# Shaping an antibody against competence protein ComFB

Target, ComFB from Bacillales: MAIRNVMEMIVRDVLLNNKQELKLTCSCDRCLNDIMAHALNHLPPRYIVNSDHQPYVRVMHEADRDGAINILRVVTQAAIVVSANPRCQEHKVLR

Starting antibody Fv: VH: EVQLVESGGGLVQPGGSLRLSCAASGFTFSNYLMHWVRQAPGKGLEWVAATFAKMSYETYADSVKGRFTISADTSKNTAYLQMNSLRAEDTAVYYCARLLAPETFALAYWGQGTLVTVSS VL: DIQMTQSPSSLSASVGDRVTITCRASQSITNDLAWYQQKPGKAPKLLIYSASTLQSGVPSRFSGSRSGTDFTLTISSLQPEDFATYYCQQYLLPLTFGQGTKVEIK

Co-folded model of the target and the binder:
Amino acid sequence: MAIRNVMEMIVRDVLLNNKQELKLTCSCDRCLNDIMAHALNHLPPRYIVNSDHQPYVRVMHEADRDGAINILRVVTQAAIVVSANPRCQEHKVLR
Amino acid sequence: EVQLVESGGGLVQPGGSLRLSCAASGFTFSNYLMHWVRQAPGKGLEWVAATFAKMSYETYADSVKGRFTISADTSKNTAYLQMNSLRAEDTAVYYCARLLAPETFALAYWGQGTLVTVSS
Amino acid sequence: DIQMTQSPSSLSASVGDRVTITCRASQSITNDLAWYQQKPGKAPKLLIYSASTLQSGVPSRFSGSRSGTDFTLTISSLQPEDFATYYCQQYLLPLTFGQGTKVEIK
């Protein structure tokens, strides 16, 4: 991979590190992917050339220092959206 | 039809307590983030707190943290705001409000409001 | 918290005028912005969500737009029922409102 959006890794880390505090109604792979997708669509992308971990570390520091992006807030809202109407078979609500 | 009805407002002395209720009808309460928004006389709108019952999620404005507690009873389709250690600056009309849709956090449905007056 | 700076705080206009109200967010909120109308003694009414999408039942003379962190509500031809106070609101938690713009009869 020559180019990637490092926000995918950051959002994944934030979601997984906060999974228990979020009290998700479902944490299956489908629901976690739905949460990640929703969150990523509401965050600006950060593309890098895939070389080593230095670009990832710098993007993490810039997001923290900028203070303008609250990734956990966006992930939390994504979790609420998915939890209101989950698409996985185990939690599909019949109408 | 979506309806929200606030109750529980009144006159209270500083340091006192009140409990507001928001009775909801016409929708599945647990699928929506529910909000309290207040407006001091002659002033603008201020968000106070939100709850999402499905995740036992609660969040508060800094101005009320530690004094107010939001909760919900899904069996009664009702949200609550317990207000303790009330101050003069808490005097306002309190509205409860619901999202437009589960995925859209704009506040499309509002109650008529209930007045809370904190004075000696 | 995300601050919303709304301007002007008040304006006077005549029926038929084009009215423009602006809000600036202190950081990126993408399109997560709503506009509300409030008349005295009444609860706010949602006009626009997602920066530019009209709520059902809202007249087409209302429109919203975004340029970066600057958001604009436009009333293309002011009507008598449009004299009210208008608020912008960002809806990334915690929610924050602009201070309001009172639109008065000239």

The site centres on a target helix running through Arg73, Gln77, Ile80, Val81, Ser83 and Ala84. The heavy chain covers the nonpolar patch around Ile80, while the light chain's backbone hydrogen-bonds to Arg73 and Gln77.

Antibody residues carry H: or L: for the heavy or light chain, target residues have no prefix, and numbering is sequential along each chain. All structures and effects come from comparing computed models, not from measurement. Each round modifies the current lead, initially the starting antibody.

## Round 1

H:Asn31 grazes Ala84, and L:Leu92 grazes Arg73, Val74 and Gln77. Is H:N31F + L:L92Y harmful or helpful to the complex?

Prediction: Very harmful. No reliable binding arrangement emerges, perhaps because one of the new rings lacks room.

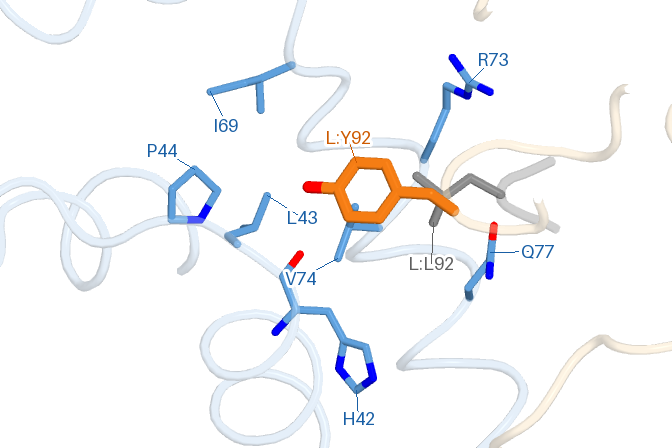
L:L92Y laid onto the lead's pose near Arg73, Val74 and Gln77, with the old side chain gray, the new one orange and the target blue. Dashes in these pictures mark polar contacts in a single prediction; the description keeps to bonds found in a majority of the models.

## Round 2

L:Thr30 brushes His42, while L:Leu93 rests on Gln77 and hydrogen-bonds through its backbone to Arg73 and Gln77. Plainly, does L:T30S + L:L93Y help or harm binding?

Prediction: It harms binding greatly, leaving the antibody's placement uncertain. Tyrosine may displace the hydrogen-bonded loop.

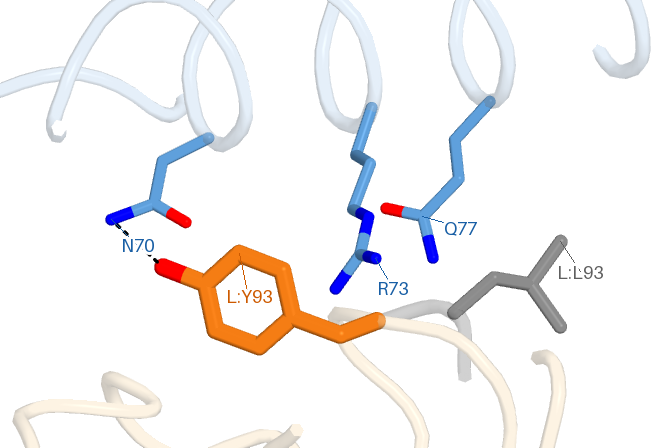
L:L93Y beside Asn70, Arg73 and Gln77.

## Round 3

H:Phe52 covers Ile80, Ser83 and Ala84, H:Pro102 meets Ala84, and H:Glu103 meets Val81. Is H:F52Q + H:P102I + H:E103S an upgrade over the current lead?

Prediction: No, a steep downgrade, with no convincing complex. Polar glutamine plausibly suits this greasy patch poorly, though any of the changes could contribute.

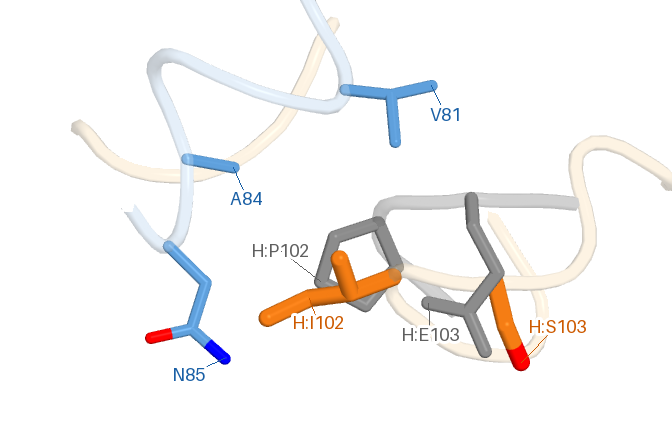
H:P102I + H:E103S laid onto the lead's pose near Val81 and Ala84.

## Round 4

L:Gln27 skims Asn70 and Arg73, and L:Thr30 skims His42. Would L:Q27N + L:T30V count as affinity maturation?

Prediction: Yes, modelled affinity improves, and this becomes the current lead. L:Val30 settles against His42 and Leu43, L:Ser28 reaches Pro44, and L:Asp32 hydrogen-bonds to His42, although L:Leu93 loses its bond to Arg73. Replacing threonine's hydroxyl with a methyl may favor this packing. L:Asn27 has no lasting contact but could influence the loop's shape.

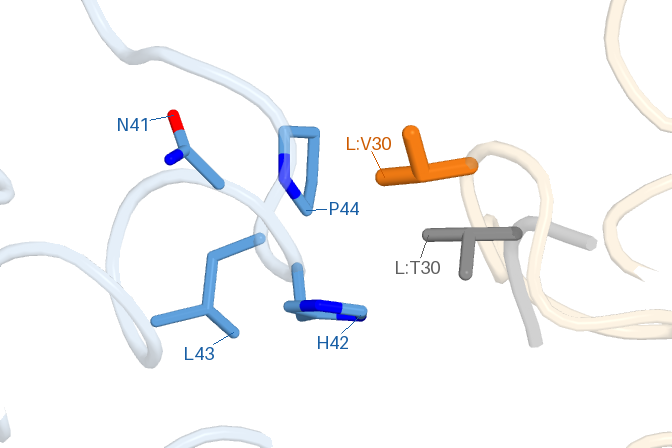
L:T30V beside His42, Leu43 and Pro44.

## Round 5

H:Leu33, H:Met55 and H:Phe105 surround Ile80. The methionine also meets Leu22, Ala79 and Ser83, and the phenylalanine meets Gln77 and Val81. Is binding gained or reduced with H:L33S + H:M55V + H:F105Y?

Prediction: Sharply reduced, and the model cannot place the antibody reliably. Shorter side chains and added hydroxyls probably spoil the nonpolar cover over Ile80.

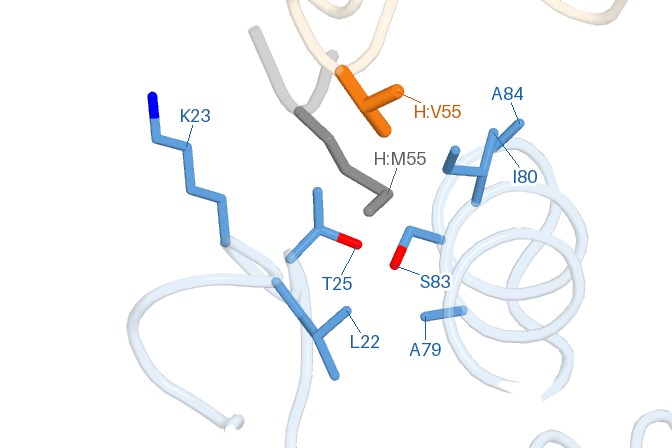
H:M55V among Leu22, Ala79, Ile80 and Ser83.

## Round 6

H:Lys54 lies against Thr25 and hydrogen-bonds to Ser83's backbone, while H:Thr104 and L:Leu95 make no consistent contact. Is H:K54R + H:T104I + L:L95Y harmful or helpful?

Prediction: Helpful, and all three changes carry forward. H:Arg54 bonds to the backbones of Ser83 and Ala84, and its branched hydrogen-bond donor may suit carbonyls exposed at the helix end. The other new residues stay off the target, though indirect effects are possible.

Elsewhere, L:Ile2 reaches Arg73, and L:Asn27 reaches Gly67 and Ala68. The L:Asp1 salt bridge to Arg73 disappears, as does packing of L:Ser28 against Pro44 and L:Val30 against His42.

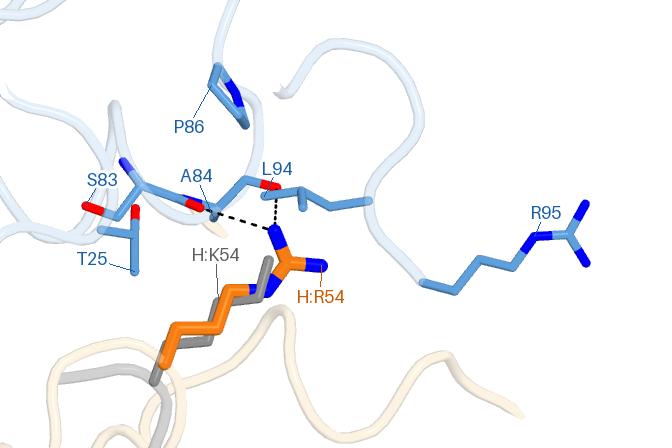
H:K54R near Thr25, Ser83 and Ala84.

## Round 7

H:Ser56 brushes Lys23. L:Leu92 now presses against Arg73 and Val74, with its backbone bonded to Arg73. Does H:S56V + L:L92T help or harm binding?

Prediction: It harms binding severely, and no dependable complex forms. Threonine may be too short and polar to replace leucine.

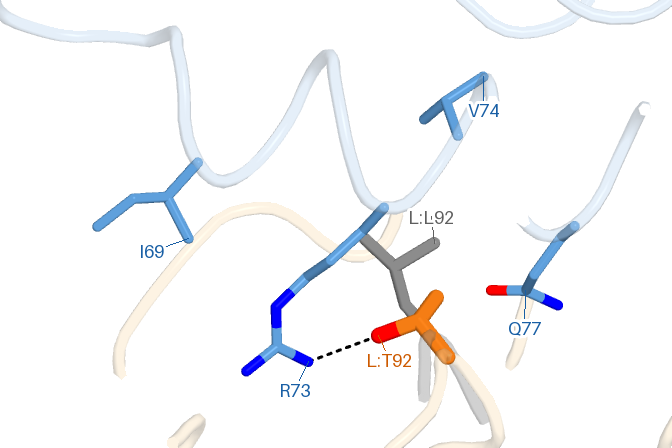
L:L92T beside Ile69, Arg73 and Val74.

## Round 8

H:Phe52 spans Ile80, Ser83 and Ala84, while L:Tyr91 only grazes Gln77. Is H:F52L + L:Y91L an upgrade?

Prediction: No, a downgrade. H:Leu52 keeps only Ala84, and other heavy-chain contacts with Thr76, Val81 and Ser83 lapse. Light-chain gains, including a backbone bond from L:Leu91 to Gln77, apparently cannot replace the broad ring's coverage.

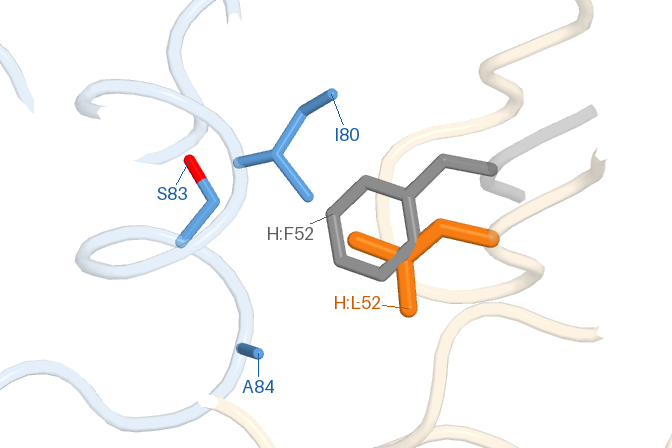
H:F52L beside Ile80, Ser83 and Ala84.

## Round 9

H:Phe52 covers the helix end, where H:Arg54 bonds to the Ser83 and Ala84 backbones. Would H:F52I + H:R54M mature affinity?

Prediction: No, expected affinity erodes badly, with no trustworthy placement. Losing both the ring and the hydrogen-bond donor probably loosens this end of the interface.

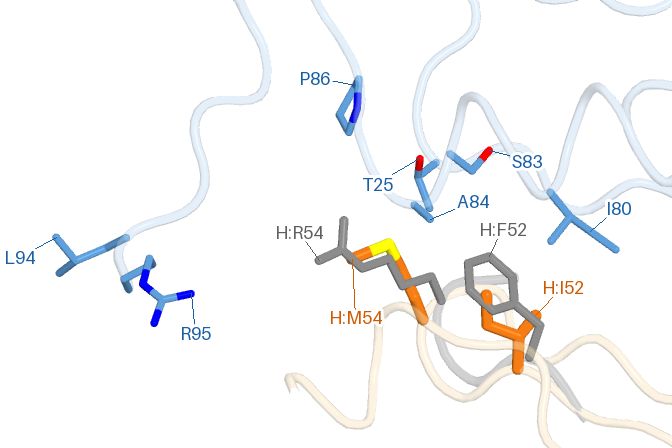
H:F52I + H:R54M near Ile80, Ser83 and Ala84.

## Round 10

H:Met55 nestles among Leu22, Ala79, Ile80 and Ser83, and L:Pro94 brushes Arg73. Is binding gained or reduced with H:M55F + L:P94W?

Prediction: Greatly reduced, leaving the complex unresolved. A rigid ring may not fit where flexible methionine does, and replacing proline could reshape the light-chain loop.

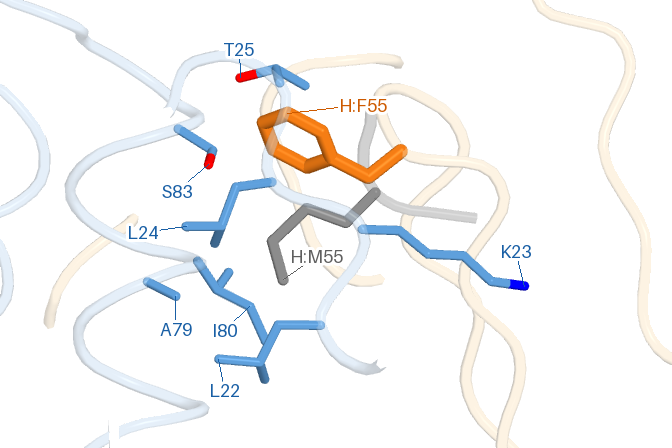
H:M55F laid onto the lead's pose among Leu22, Ala79, Ile80 and Ser83.

## Round 11

H:Arg54 holds the Ser83 and Ala84 backbones. L:Ser28 touches Ile69 and bonds to Gly67, backbone to backbone. Is H:R54E + L:S28L harmful or helpful?

Prediction: Very harmful. L:Leu28 meets Ala68 and Ile69, but H:Glu54 merely skims Thr25 and Arg95, and L:Leu92 loses its Arg73 bond. Glutamate cannot donate hydrogen bonds to carbonyls, which likely contributes.

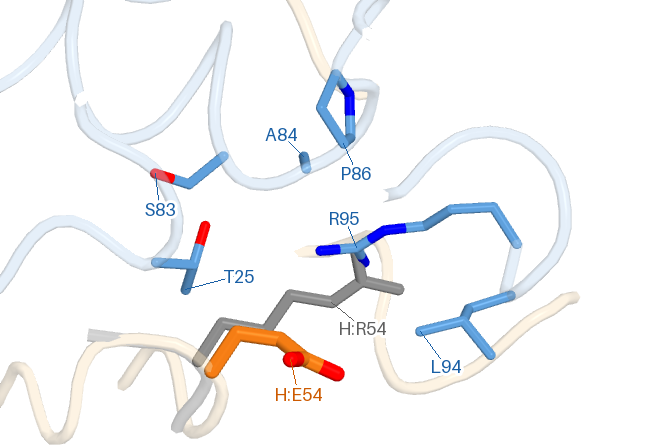
H:R54E near Thr25, Ser83, Ala84 and Arg95.

## Round 12

H:Arg54 bonds to the helix end, L:Asn27 contacts Gly67 and Ala68's backbone, and L:Tyr91 grazes Gln77. Put simply, does H:R54G + L:N27Q + L:Y91E help or harm?

Prediction: It harms binding greatly. H:Gly54 only brushes Thr25, L:Gln27 only brushes Asn70, and L:Ser28 releases Gly67 and Ile69. Both edges seem to loosen, despite a backbone bond from L:Glu91 to Gln77 and renewed contacts around His42.

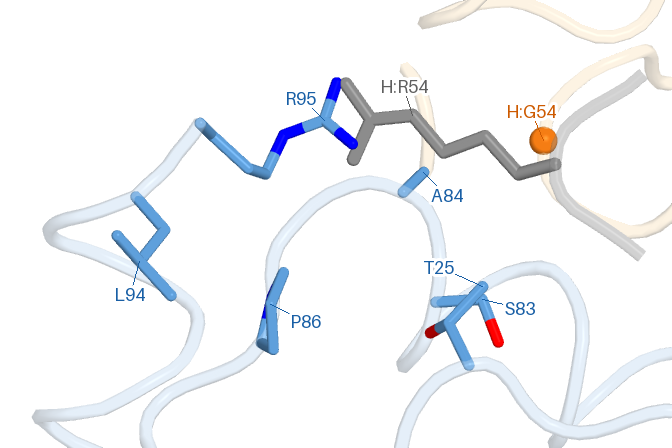
H:R54G near Thr25, Ser83 and Ala84.

## Round 13

H:Asn31 lightly touches Ala84, as L:Gln90 does Arg73. Is H:N31V + L:Q90E an upgrade?

Prediction: No, a sideways move, so the current lead stays. H:Val31 rests on Ala84, while L:Glu90 has no stable contact. The gain may be offset as H:Arg54 loses its Ala84 packing, L:Ile2 leaves Arg73 and L:Leu92 loses its Arg73 bond.

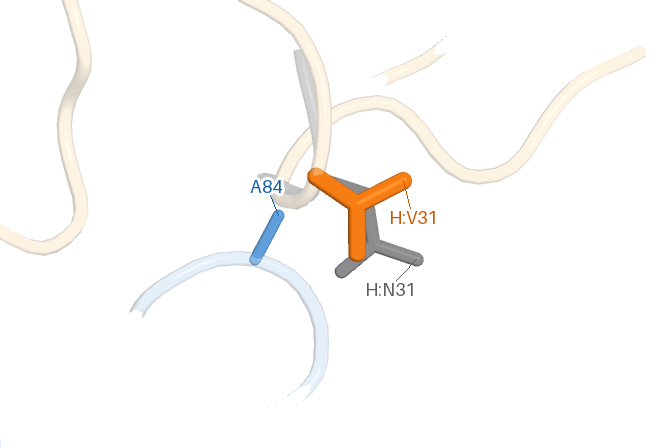
H:N31V beside Ala84.

## Round 14

H:Ser56 skims Lys23, and L:Leu93's backbone bonds to Gln77. Would H:S56G + L:L93F be affinity-maturing?

Prediction: No, computed affinity falls steeply. L:Phe93 keeps the bond and leans on Gln77, while H:Gly56 has no lasting contact. Packing grows at His42 but thins at Ser83, Ala84 and Arg73. A looser loop or bulkier ring may shift the fit, though the contacts hardly explain so large a drop.

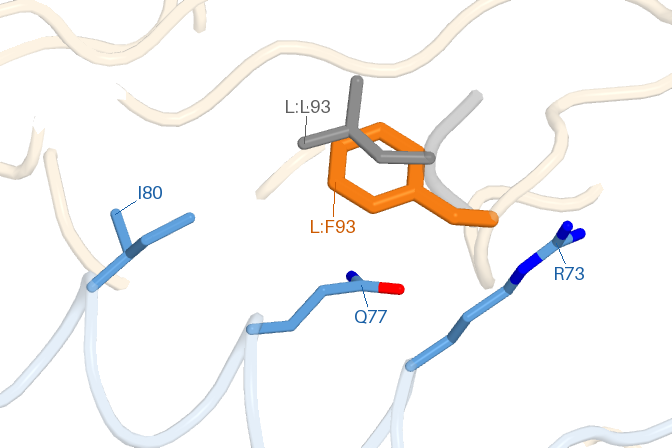
L:L93F near Arg73, Gln77 and Ile80.

## Round 15

H:Phe52 covers Ile80, Ser83 and Ala84, and L:Leu92 engages Arg73 and Val74. Is binding gained or reduced with H:F52L + L:L92Q?

Prediction: Much reduced. H:Leu52 retains only Ile80, and L:Gln92 makes glancing contacts without the Arg73 bond. The fall exceeds that in round 8, which shares H:F52L, suggesting a preference for L:Leu92, although that round also alters L:Tyr91.

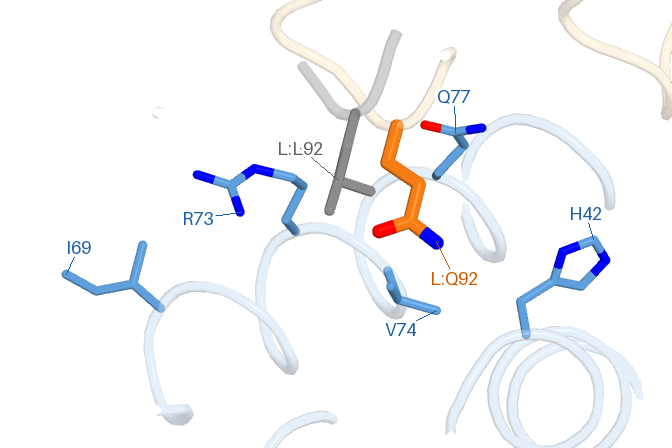
L:L92Q among His42, Arg73, Val74 and Gln77.

## Round 16

H:Phe105 lies across Gln77, Ile80 and Val81, and L:Leu92 sits against Arg73 and Val74. Is H:F105L + L:L92R harmful or helpful?

Prediction: Very harmful, with no credible arrangement. Leucine probably covers less of the helix, and the new positive charge may repel Arg73.

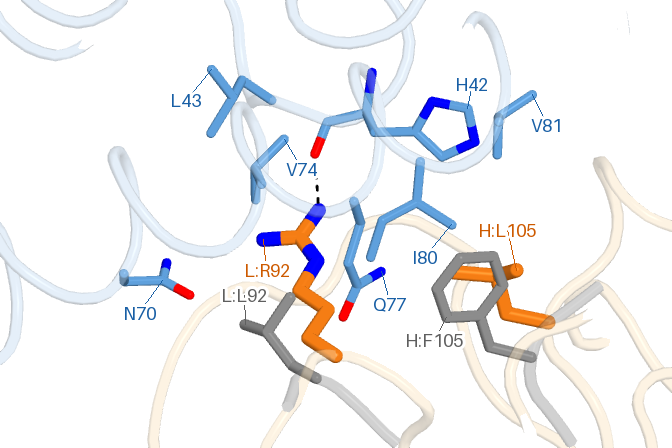
H:F105L + L:L92R near Val74, Gln77, Ile80 and Val81.

## Round 17

H:Asn31 grazes Ala84, and L:Asp32 grazes Gln77. Does H:N31R + L:D32S help or harm binding?

Prediction: It helps, and both changes are kept. H:Arg31 hydrogen-bonds to Ala84's backbone and lies against Arg95, while L:Ser32 makes no persistent contact. The backbones of H:Arg54 and L:Pro94 gain bonds to Thr25 and Arg73, respectively. Another long donor at the helix end is a plausible reason, though the serine may contribute.

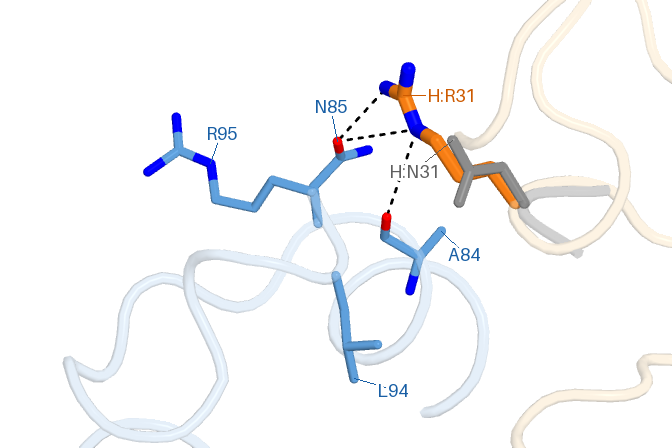
H:N31R near Ala84, Leu94 and Arg95.

## What ComFB wants from a binder

The best design combines L:Q27N + L:T30V, H:K54R + H:T104I + L:L95Y, and H:N31R + L:D32S. It is predicted to bind far better than the start, with a confidently modelled interface.

Final antibody: VH: EVQLVESGGGLVQPGGSLRLSCAASGFTFSRYLMHWVRQAPGKGLEWVAATFARMSYETYADSVKGRFTISADTSKNTAYLQMNSLRAEDTAVYYCARLLAPEIFALAYWGQGTLVTVSS VL: DIQMTQSPSSLSASVGDRVTITCRASNSIVNSLAWYQQKPGKAPKLLIYSASTLQSGVPSRFSGSRSGTDFTLTISSLQPEDFATYYCQQYLLPYTFGQGTKVEIK

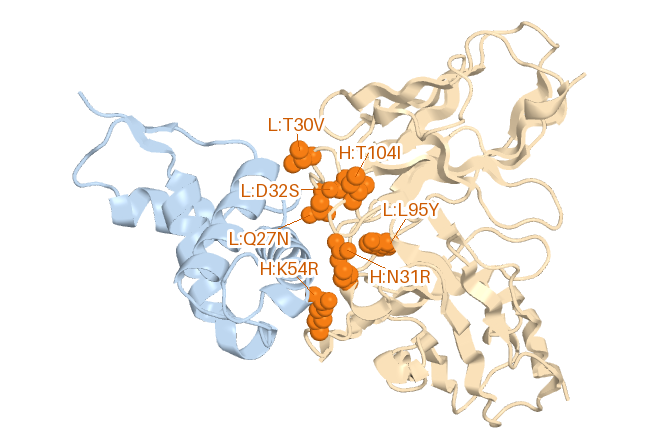
The final complex, with the target pale blue, the antibody pale orange and changed side chains as orange spheres.

Because every round combines changes, preferences at single positions are inferences. At the centre, the predictions favor nonpolar cover around Ile80: aromatic H:Phe52, H:Tyr57 and H:Phe105, alongside H:Leu33 and flexible H:Met55. At the helix end, they favor long hydrogen-bond donors, with H:Arg31 reaching the backbone of Ala84 and H:Arg54 those of Ser83, Ala84 and Leu94.

On the light chain, they favor keeping L:Leu92 and L:Leu93 in a loop whose backbone bonds to Arg73 and Gln77. Compact L:Asn27, L:Ser28 and L:Val30 fit along the target loop from Gly67 to Ile69.

The predictions disfavor combinations that shrink the central rings, replace H:Met55, remove the donor at H:54, put polar or charged side chains at L:92, or add aromatic bulk from L:92 through L:94.